Designing an antibody against V-type ATP synthase subunit F

The starting design is an antibody Fv, a VH and VL pair, that sits against a patch of helices and loops on V-type ATP synthase subunit F from Pyrodictium. All structures here are predicted, and every shift in binding is a computer model's judgment of them, not a measurement.

Target sequence: MDRTSNGRGYRVVVIGDEETVNLFRLIGYVGHVASASELLDVLGKYVGREDVGLIVVTYDLVEENIDKYFELKARLRKPLLVEIPSIRNPWKTGIDYLELFRRVVAGSGAESP

Starting design: VH: DVQLQESGPGLVKPSQSLSLTCSVTGYSITSSYEWSWIRQFPGNKLEWMGYIAYDGDTYFNPSLKSRFSITRDTSKNQFFLKLNSVTTEDTATYYCTRLVIVYMKLEFWGQGTSVTVSS VL: DIQLTQTTSSLSASLGDRVTISCRASQDVKKDLNWYQQKPDGTVKLLIYYTSKLQSGVPSRFTASGSGRDYSLAISNLEQEDIATYFCQQGYSSPLTFGGGTKLEIK

Predicted complex (target, then binder):
Amino acid sequence: MDRTSNGRGYRVVVIGDEETVNLFRLIGYVGHVASASELLDVLGKYVGREDVGLIVVTYDLVEENIDKYFELKARLRKPLLVEIPSIRNPWKTGIDYLELFRRVVAGSGAESP
Amino acid sequence: DVQLQESGPGLVKPSQSLSLTCSVTGYSITSSYEWSWIRQFPGNKLEWMGYIAYDGDTYFNPSLKSRFSITRDTSKNQFFLKLNSVTTEDTATYYCTRLVIVYMKLEFWGQGTSVTVSS
Amino acid sequence: DIQLTQTTSSLSASLGDRVTISCRASQDVKKDLNWYQQKPDGTVKLLIYYTSKLQSGVPSRFTASGSGRDYSLAISNLEQEDIATYFCQQGYSSPLTFGGGTKLEIK
């Protein structure tokens, strides 16, 4: 069940493990339970929908898709992509940005001139 | 049943501008996706030219420099390419496609329109 | 720009055969590699995306694999309709680039 989150016609979608998604569903957000191998397909379902403004993804899913996820994040103006800890691993509070930096420098991501 | 169809003149003189239209049926170009132009030179080489996104933002292949632009008419569900100062090296078959940015995949290619640049 | 090399420019095979078409990138493309079929009349369709994912409506006799710089498309049980030129395309780095194509003919 989808819910308009801020009265602007945009929705918030949460993608992660069942426990994390269910927490956000309790407060009215749209949730999609996914494994890391499913992340890109699930993103494709929501990216480009005119009614979706924010997609929230748990770190564990992002880390298994780090190159493509951050390439996509850099390309998109909407929706905004935001990473959060899962309930299953609340100690994980960030992405390994040094490793991300190495990947971006070693290969060019999609960029706008 | 999304369909894209290219149209425009098949012959353009050097130094003039090439203008082509992509007409889209079965999907609104403002709903989602990136709407892209590809060209294929004699000898089969394919070159991605750029896109206009559902929200109107554009991105172009740097190899085209400032000669290339993409615009749209949302009321007609069409998007356009314009390539200025053409030379015989711009002779190609031009395709329009729908780009899915998550996979950078090109769907629903039009049938292509052949453009010859010749005096 | 990332260059994609399809070293075999044409190949010939018999109906029912299995063929493999190779594509090598000038650098690691992180599985962002797609495959297209261009029929002799010029029509193009997407077959495979993100290394091995089958596009909706494409027969399962098309398969693909790869990683890093090296990718391949396999066509099993060749049919007459498979007469076409096959292109790889990378989506990892802007601008998007294509291989030179591999033309398949059936004897």

Numbering runs sequentially along each chain. Antibody residues are marked VH or VL, and unmarked ones belong to the target.

CDR-H3 lies at the center. VH V102 nestles among L40, G44, V47 and L72, VH Y103 hydrogen-bonds to D41, and VH I101 and VH M104 rest against R75. On one side, VH S32 reaches the G48 backbone, VH Y54 leans on K78, and VH D55 and VH D57 form salt bridges with R77. On the other, VL K30, VL D32 and VL K53 pair with D67, K68 and D41, respectively. This design is the first baseline.

1. What do VH Y54->S and VH V100->L do together? They give a predicted gain and become the baseline. In CDR-H2, the serine trades the ring's contact with K78 for a hydrogen bond to the G48 backbone. In CDR-H3, the longer leucine reaches G44, where valine had no steady contact. VH Y59 also meets R77. Either change could contribute.

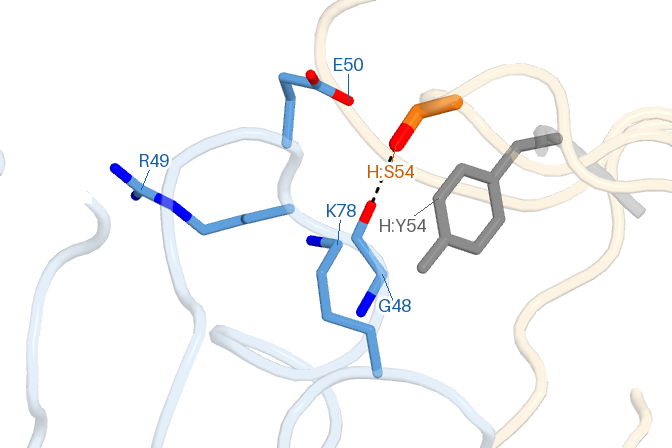
VH Y54->S near target G48, R49, E50 and K78, with the old side chain gray, the new one orange and target residues blue. Only one of the repeated predictions is pictured each time, with dashes for its possible hydrogen bonds; the text follows the consensus of the predictions, so the two can differ.

2. How does VH S54->Y fare with VL S94->W? The mutant ranks worse and is dropped. The tyrosine gives up the G48 bond for packing and a backbone bond at K78, while the CDR-L3 tryptophan lies against R75. The pose shifts, bringing new CDR-H1 hydrogen bonds but separating VH S32 from R49 and VH Y59 from R77.

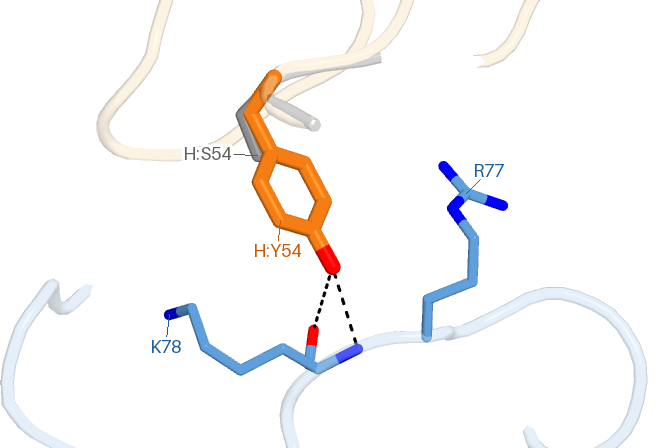
VH S54->Y near target R77 and K78, with the old binder laid onto the new pose.

3. What if VH S54->Y comes with VH Y103->W? Predicted affinity is far lower, so the baseline stays. VH Y54 again turns to K78 and lacks serine's G48 bond. VH W103 still covers L40 and D41 but, without tyrosine's hydroxyl, no longer hydrogen-bonds to D41. VL Y50 also leaves L40.

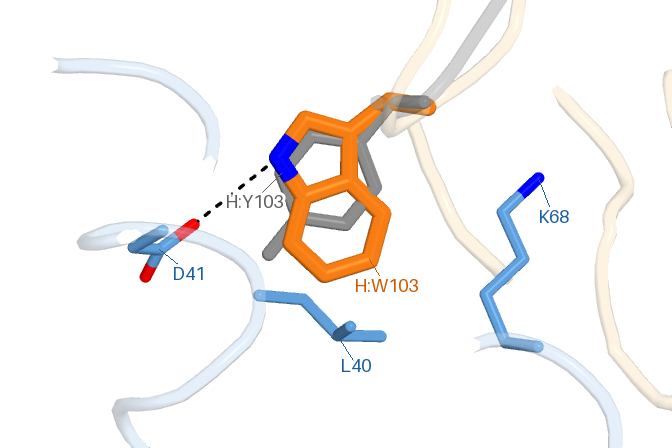
VH Y103->W near target L40, D41 and K68.

4. What does VL S94->W do alone? It underperforms in silico and is set aside. Serine only grazes R75, and tryptophan finds no steady partner. Elsewhere the VL K30 salt bridge to D67 and the packing of VL D32 on K68 disappear, suggesting that the bulk unsettles VL in this baseline.

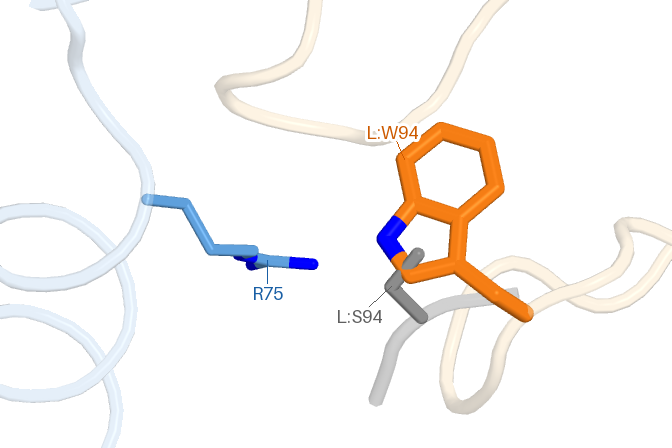
VL S94->W near target R75.

5. How do VH Y33->Q and VH Y103->W combine? The result is a large predicted loss, and neither is kept. The CDR-H1 glutamine only skims V47 and G48, and tryptophan again forfeits the D41 hydrogen bonds. VH S54 loses its G48 bond too, and VH V102 leaves L43.

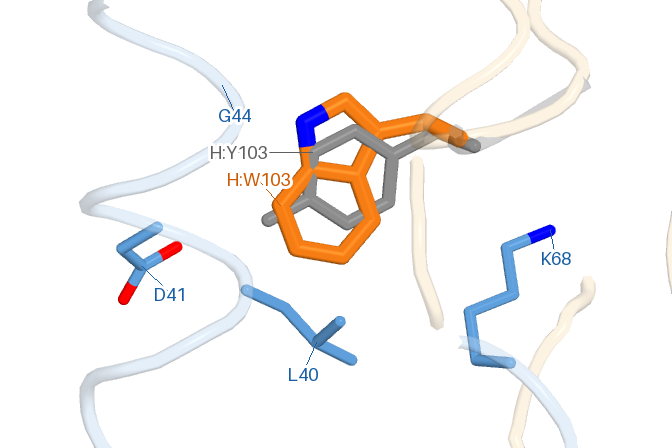
VH Y103->W near target L40, D41, G44 and K68, with the old binder laid onto the new pose.

6. What follows from VH S54->Y plus VL K30->S? This mutant ranks lower and is discarded. The tyrosine loses the G48 bond and hardly reaches K78. In CDR-L1, the short, neutral serine cannot replace lysine's salt bridge to D67, though that cost is not isolated.

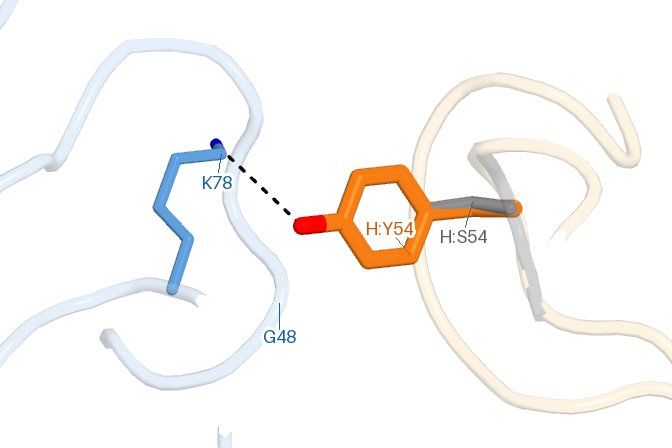
VH S54->Y near target G48 and K78, with the old binder laid onto the new pose.

7. What about VH S54->Y by itself? Predicted affinity is lower, and serine stays. The ring engages K78, but the G48 bond goes, along with the contacts of VH S32 with R49 and VH Y59 with R77. With these neighbors, the smaller residue apparently seats the loops better. Mutant 3 falls further, which implicates its VH W103 as an added cost there.

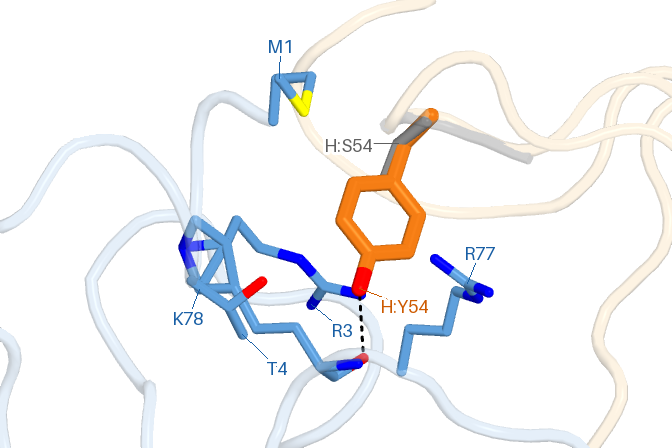
VH S54->Y near target M1, R3, T4, R77 and K78, with the old binder laid onto the new pose.

8. Where do VH S32->V, VH D57->A, VH Y103->K and VL K30->Y lead? The mutant ranks far worse and is rejected. The model cannot place it reliably, so its contacts are unknown. The changes remove an acid near R77, the hydroxyl that bonds to D41 and the charge that pairs with D67, and add bulk beside R49. No single one can be blamed.

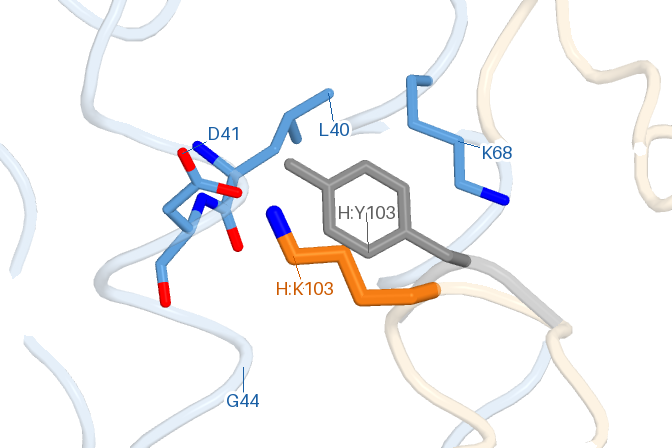
VH Y103->K near target L40, D41, G44 and K68, with the mutant laid onto the earlier pose.

9. What happens with VH Y33->F, VH S54->T, VH D55->E and VL D32->L? A large predicted loss leaves the baseline unchanged, and the pose is uncertain. The VH changes are chemically mild alterations near G48 and K78, while leucine removes the acid that pairs with K68. That is a plausible cause, but unproven.

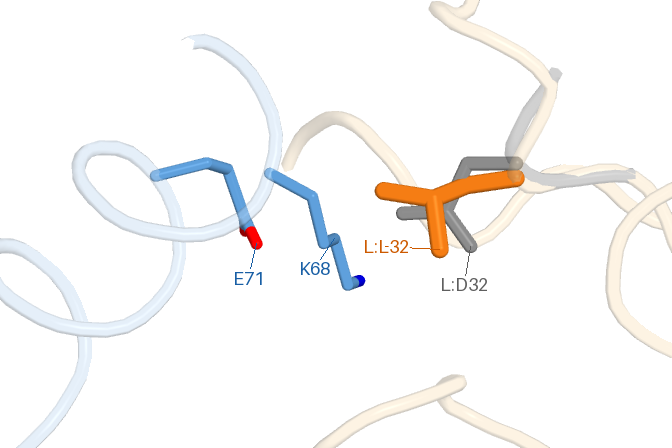
VL D32->L near target K68 and E71, with the mutant laid onto the earlier pose.

10. How does VH Y103->W do alongside VL S94->W? The pair ranks far lower and is dropped, with no dependable pose. The fall exceeds that of VL S94->W alone, so giving up the tyrosine that bonds to D41 seems costly in this setting.

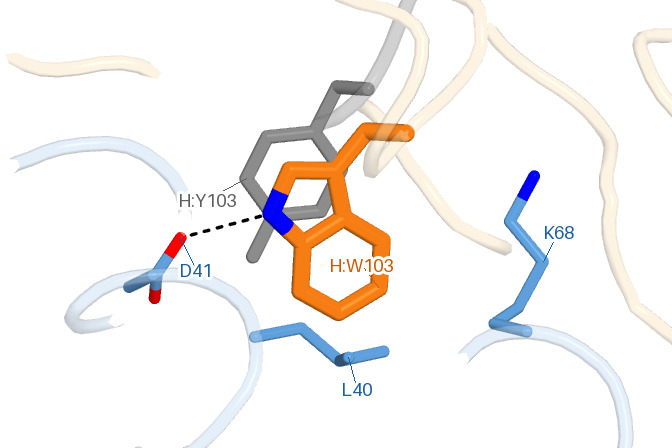
VH Y103->W near target L40, D41 and K68.

11. What comes of VH S32->G, VH Y33->Q, VH S54->Y and VL S94->W? The mutant outperforms the baseline in silico and replaces it. VH G32 only brushes the G48 to E50 loop, but VH Q33 now bonds backbone to backbone with G48, and VH Y54 lies across G48 and E50. VL W94 merely grazes R75. Only the CDR-H1 changes distinguish this from mutant 2, so together they reverse the outcome, perhaps because glycine lets the loops fit more closely.

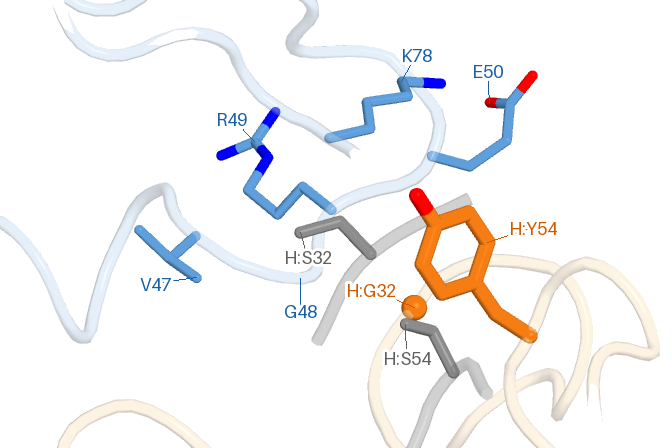
VH S54->Y and VH S32->G near target V47, G48, R49, E50 and K78.

12. What is the effect of VH G32->L? Predicted affinity is far lower, so glycine remains. No convincing pose emerges. Glycine sits beside G48, R49 and E50, where a branched side chain probably lacks room or restricts the backbone's shape.

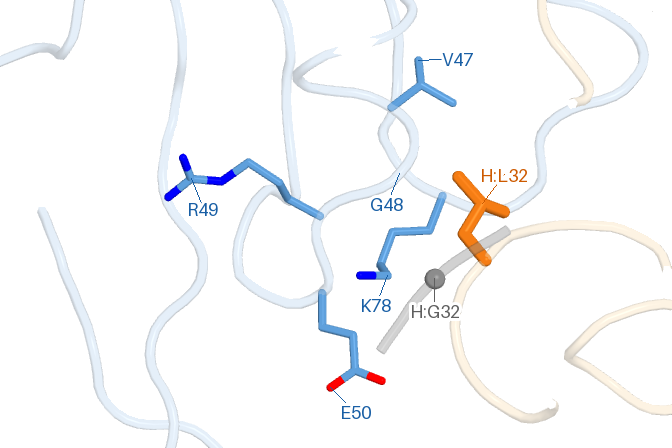
VH G32->L near target V47, G48, R49, E50 and K78.

13. What do VH Y54->W, VH Y59->N, VL Y49->F and VL S93->F achieve? The mutant ranks about level and is not adopted. The tryptophan extends the ring's packing to R49 and K78, and VL F93 newly reaches G107 and S108. VH N59, like the tyrosine before it, has no steady contact, and VL F49 in the framework loses a faint touch on D41. Broader contact brings no net predicted benefit.

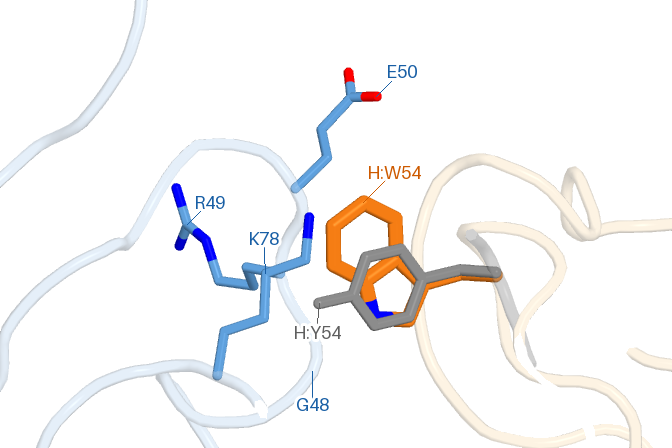
VH Y54->W near target G48, R49, E50 and K78.

14. How does VH Y103->W fare alone? Predicted affinity is essentially unchanged, and tyrosine stays. The D41 hydrogen bonds vanish while packing on L40 and D41 persists. VH V102 leaves L43, but VH Y54 gains R49 and VH D55 pairs with K78, which may compensate. The value of the hydroxyl thus seems to depend on the rest of the interface.

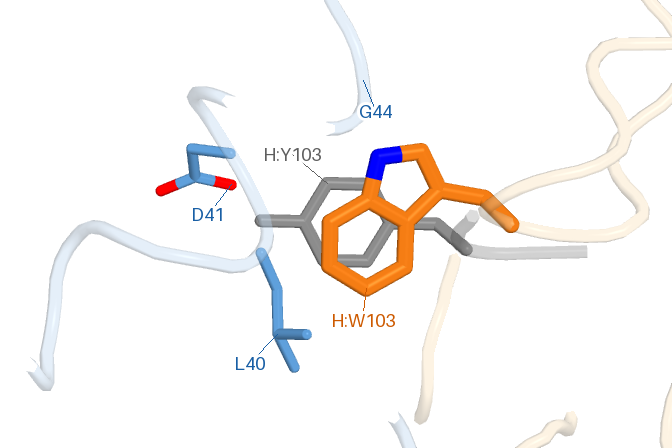
VH Y103->W near target L40, D41 and G44.

15. What results from VH Q33->Y, VH Y103->F, VL D32->Y and VL Y92->L? The mutant underperforms in silico and is not kept. VH Y33 loses the backbone bond to G48, VH F103 the bonds to D41, and VL Y32 the salt bridge to K68. VL L92 gives up both packing on E71 and a backbone bond to R75. Every change sheds polar contact, so the cost cannot be apportioned.

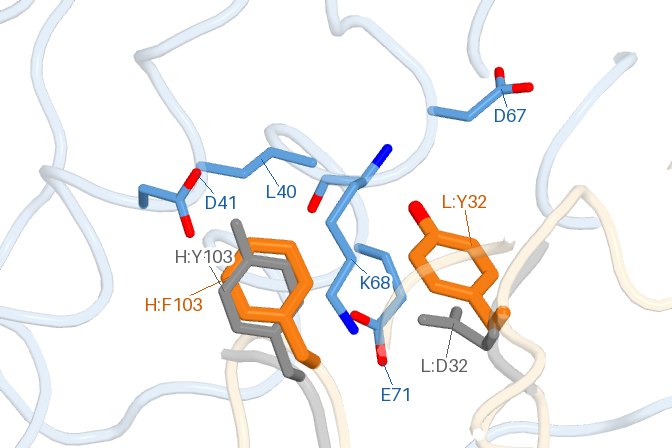
VH Y103->F and VL D32->Y near target L40, D41, D67, K68 and E71.

16. What if VH D55->K joins VH L100->F? The baseline stands after a large predicted loss, with no trustworthy pose. Lysine replaces the acid paired with R77, so repulsion is likely. Phenylalanine may also crowd G44, which leucine only skims. Either could be responsible.

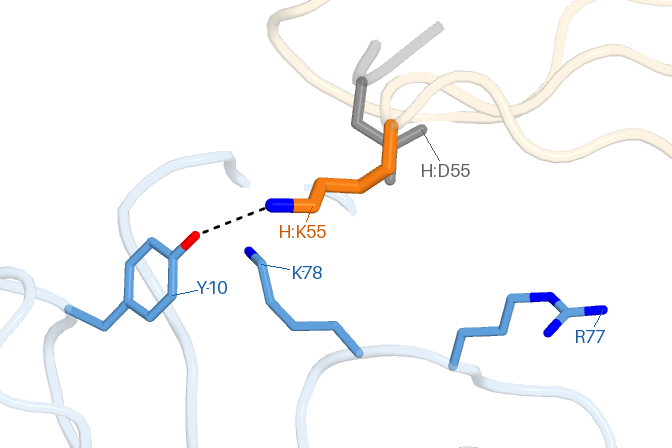
VH D55->K near target Y10, R77 and K78.

17. What does VH K105->F do? It ranks higher and becomes the baseline. Neither side chain has a steady target contact, so the effect appears indirect, possibly through the shape of CDR-H3 or the removal of a positive charge. VH Q33 gains a bond to the V47 backbone and packs against G48, and VH I101 reaches V47, although VL Y92 loses its bond to R75.

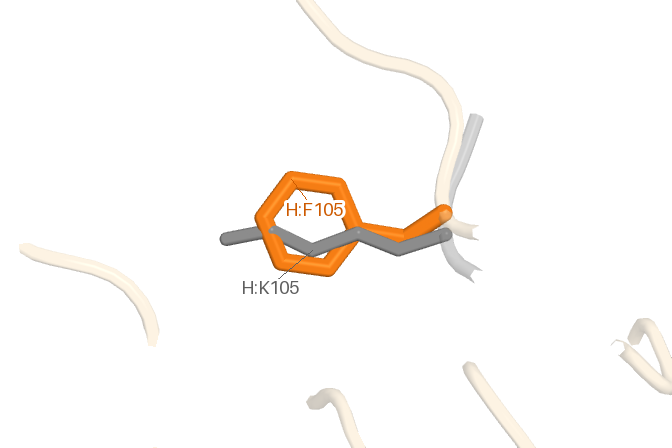
VH K105->F, with no target residue close enough to be drawn.

18. How do VH S31->G, VH Q33->Y, VH L100->V and VL D32->E perform? The mutant ranks far worse and is discarded. VH G31 loses the backbone bond to E50, VH Y33 loses the bonds to V47 and G48, and VH V100 falls short of G44. VL E32 preserves the K68 salt bridge, which makes the loosened hold on the V47 to E50 loop the likelier cause.

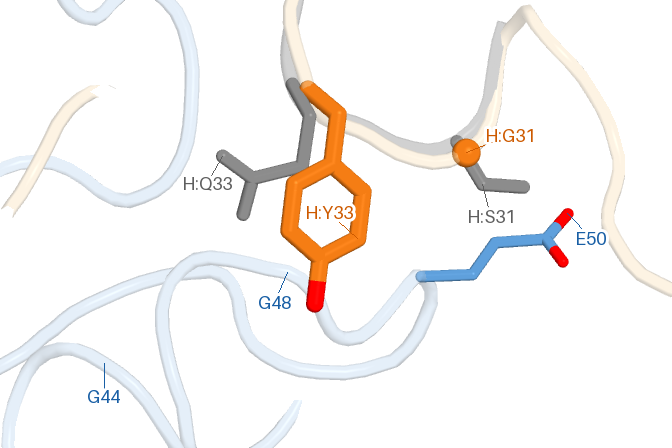
VH Q33->Y and VH S31->G near target G44, G48 and E50, with the old binder laid onto the new pose.

The best design overall is mutant 17, which ranks far better than the start and has a confidently predicted interface. It carries VH S32->G, VH Y33->Q, VH V100->L, VH K105->F and VL S94->W, with VH Y54 restored.

Final design: VH: DVQLQESGPGLVKPSQSLSLTCSVTGYSITSGQEWSWIRQFPGNKLEWMGYIAYDGDTYFNPSLKSRFSITRDTSKNQFFLKLNSVTTEDTATYYCTRLLIVYMFLEFWGQGTSVTVSS VL: DIQLTQTTSSLSASLGDRVTISCRASQDVKKDLNWYQQKPDGTVKLLIYYTSKLQSGVPSRFTASGSGRDYSLAISNLEQEDIATYFCQQGYSWPLTFGGGTKLEIK

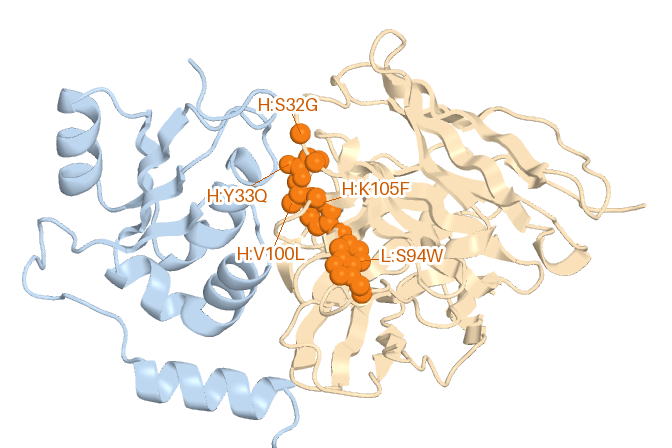
The final complex, with the target pale blue, the binder pale orange and side chains that differ from the start as orange spheres.

For this target, the predictions favor a nonpolar CDR-H3 core, with VH V102 among L43, G44, V47 and L72, VH I101 against V47 and VH M104 against R75. An aromatic at VH 103 covers L40 and D41. Tyrosine is the safest choice, since tryptophan at best matches it. Behind these contacts, phenylalanine is preferred to lysine at VH 105.

Along the V47 to E50 loop, the predictions favor hydrogen bonds to the target's backbone from VH S31 and VH Q33, with glycine between them. In that arrangement a ring at VH 54 fits over G48 and E50, whereas serine ranks better with the original CDR-H1. The best design also keeps complementary charges at the rim: VH D55 and VH D57 for R77, VL D32 for K68, and VL K53 for D41.

The clearest thing to avoid is bulk at VH 32. Evidence from combined changes also argues against a positive charge facing R77, removing the acid facing K68, or giving up the CDR-H1 hydrogen bonds. Extra aromatic surface at the edge offers no reliable predicted gain.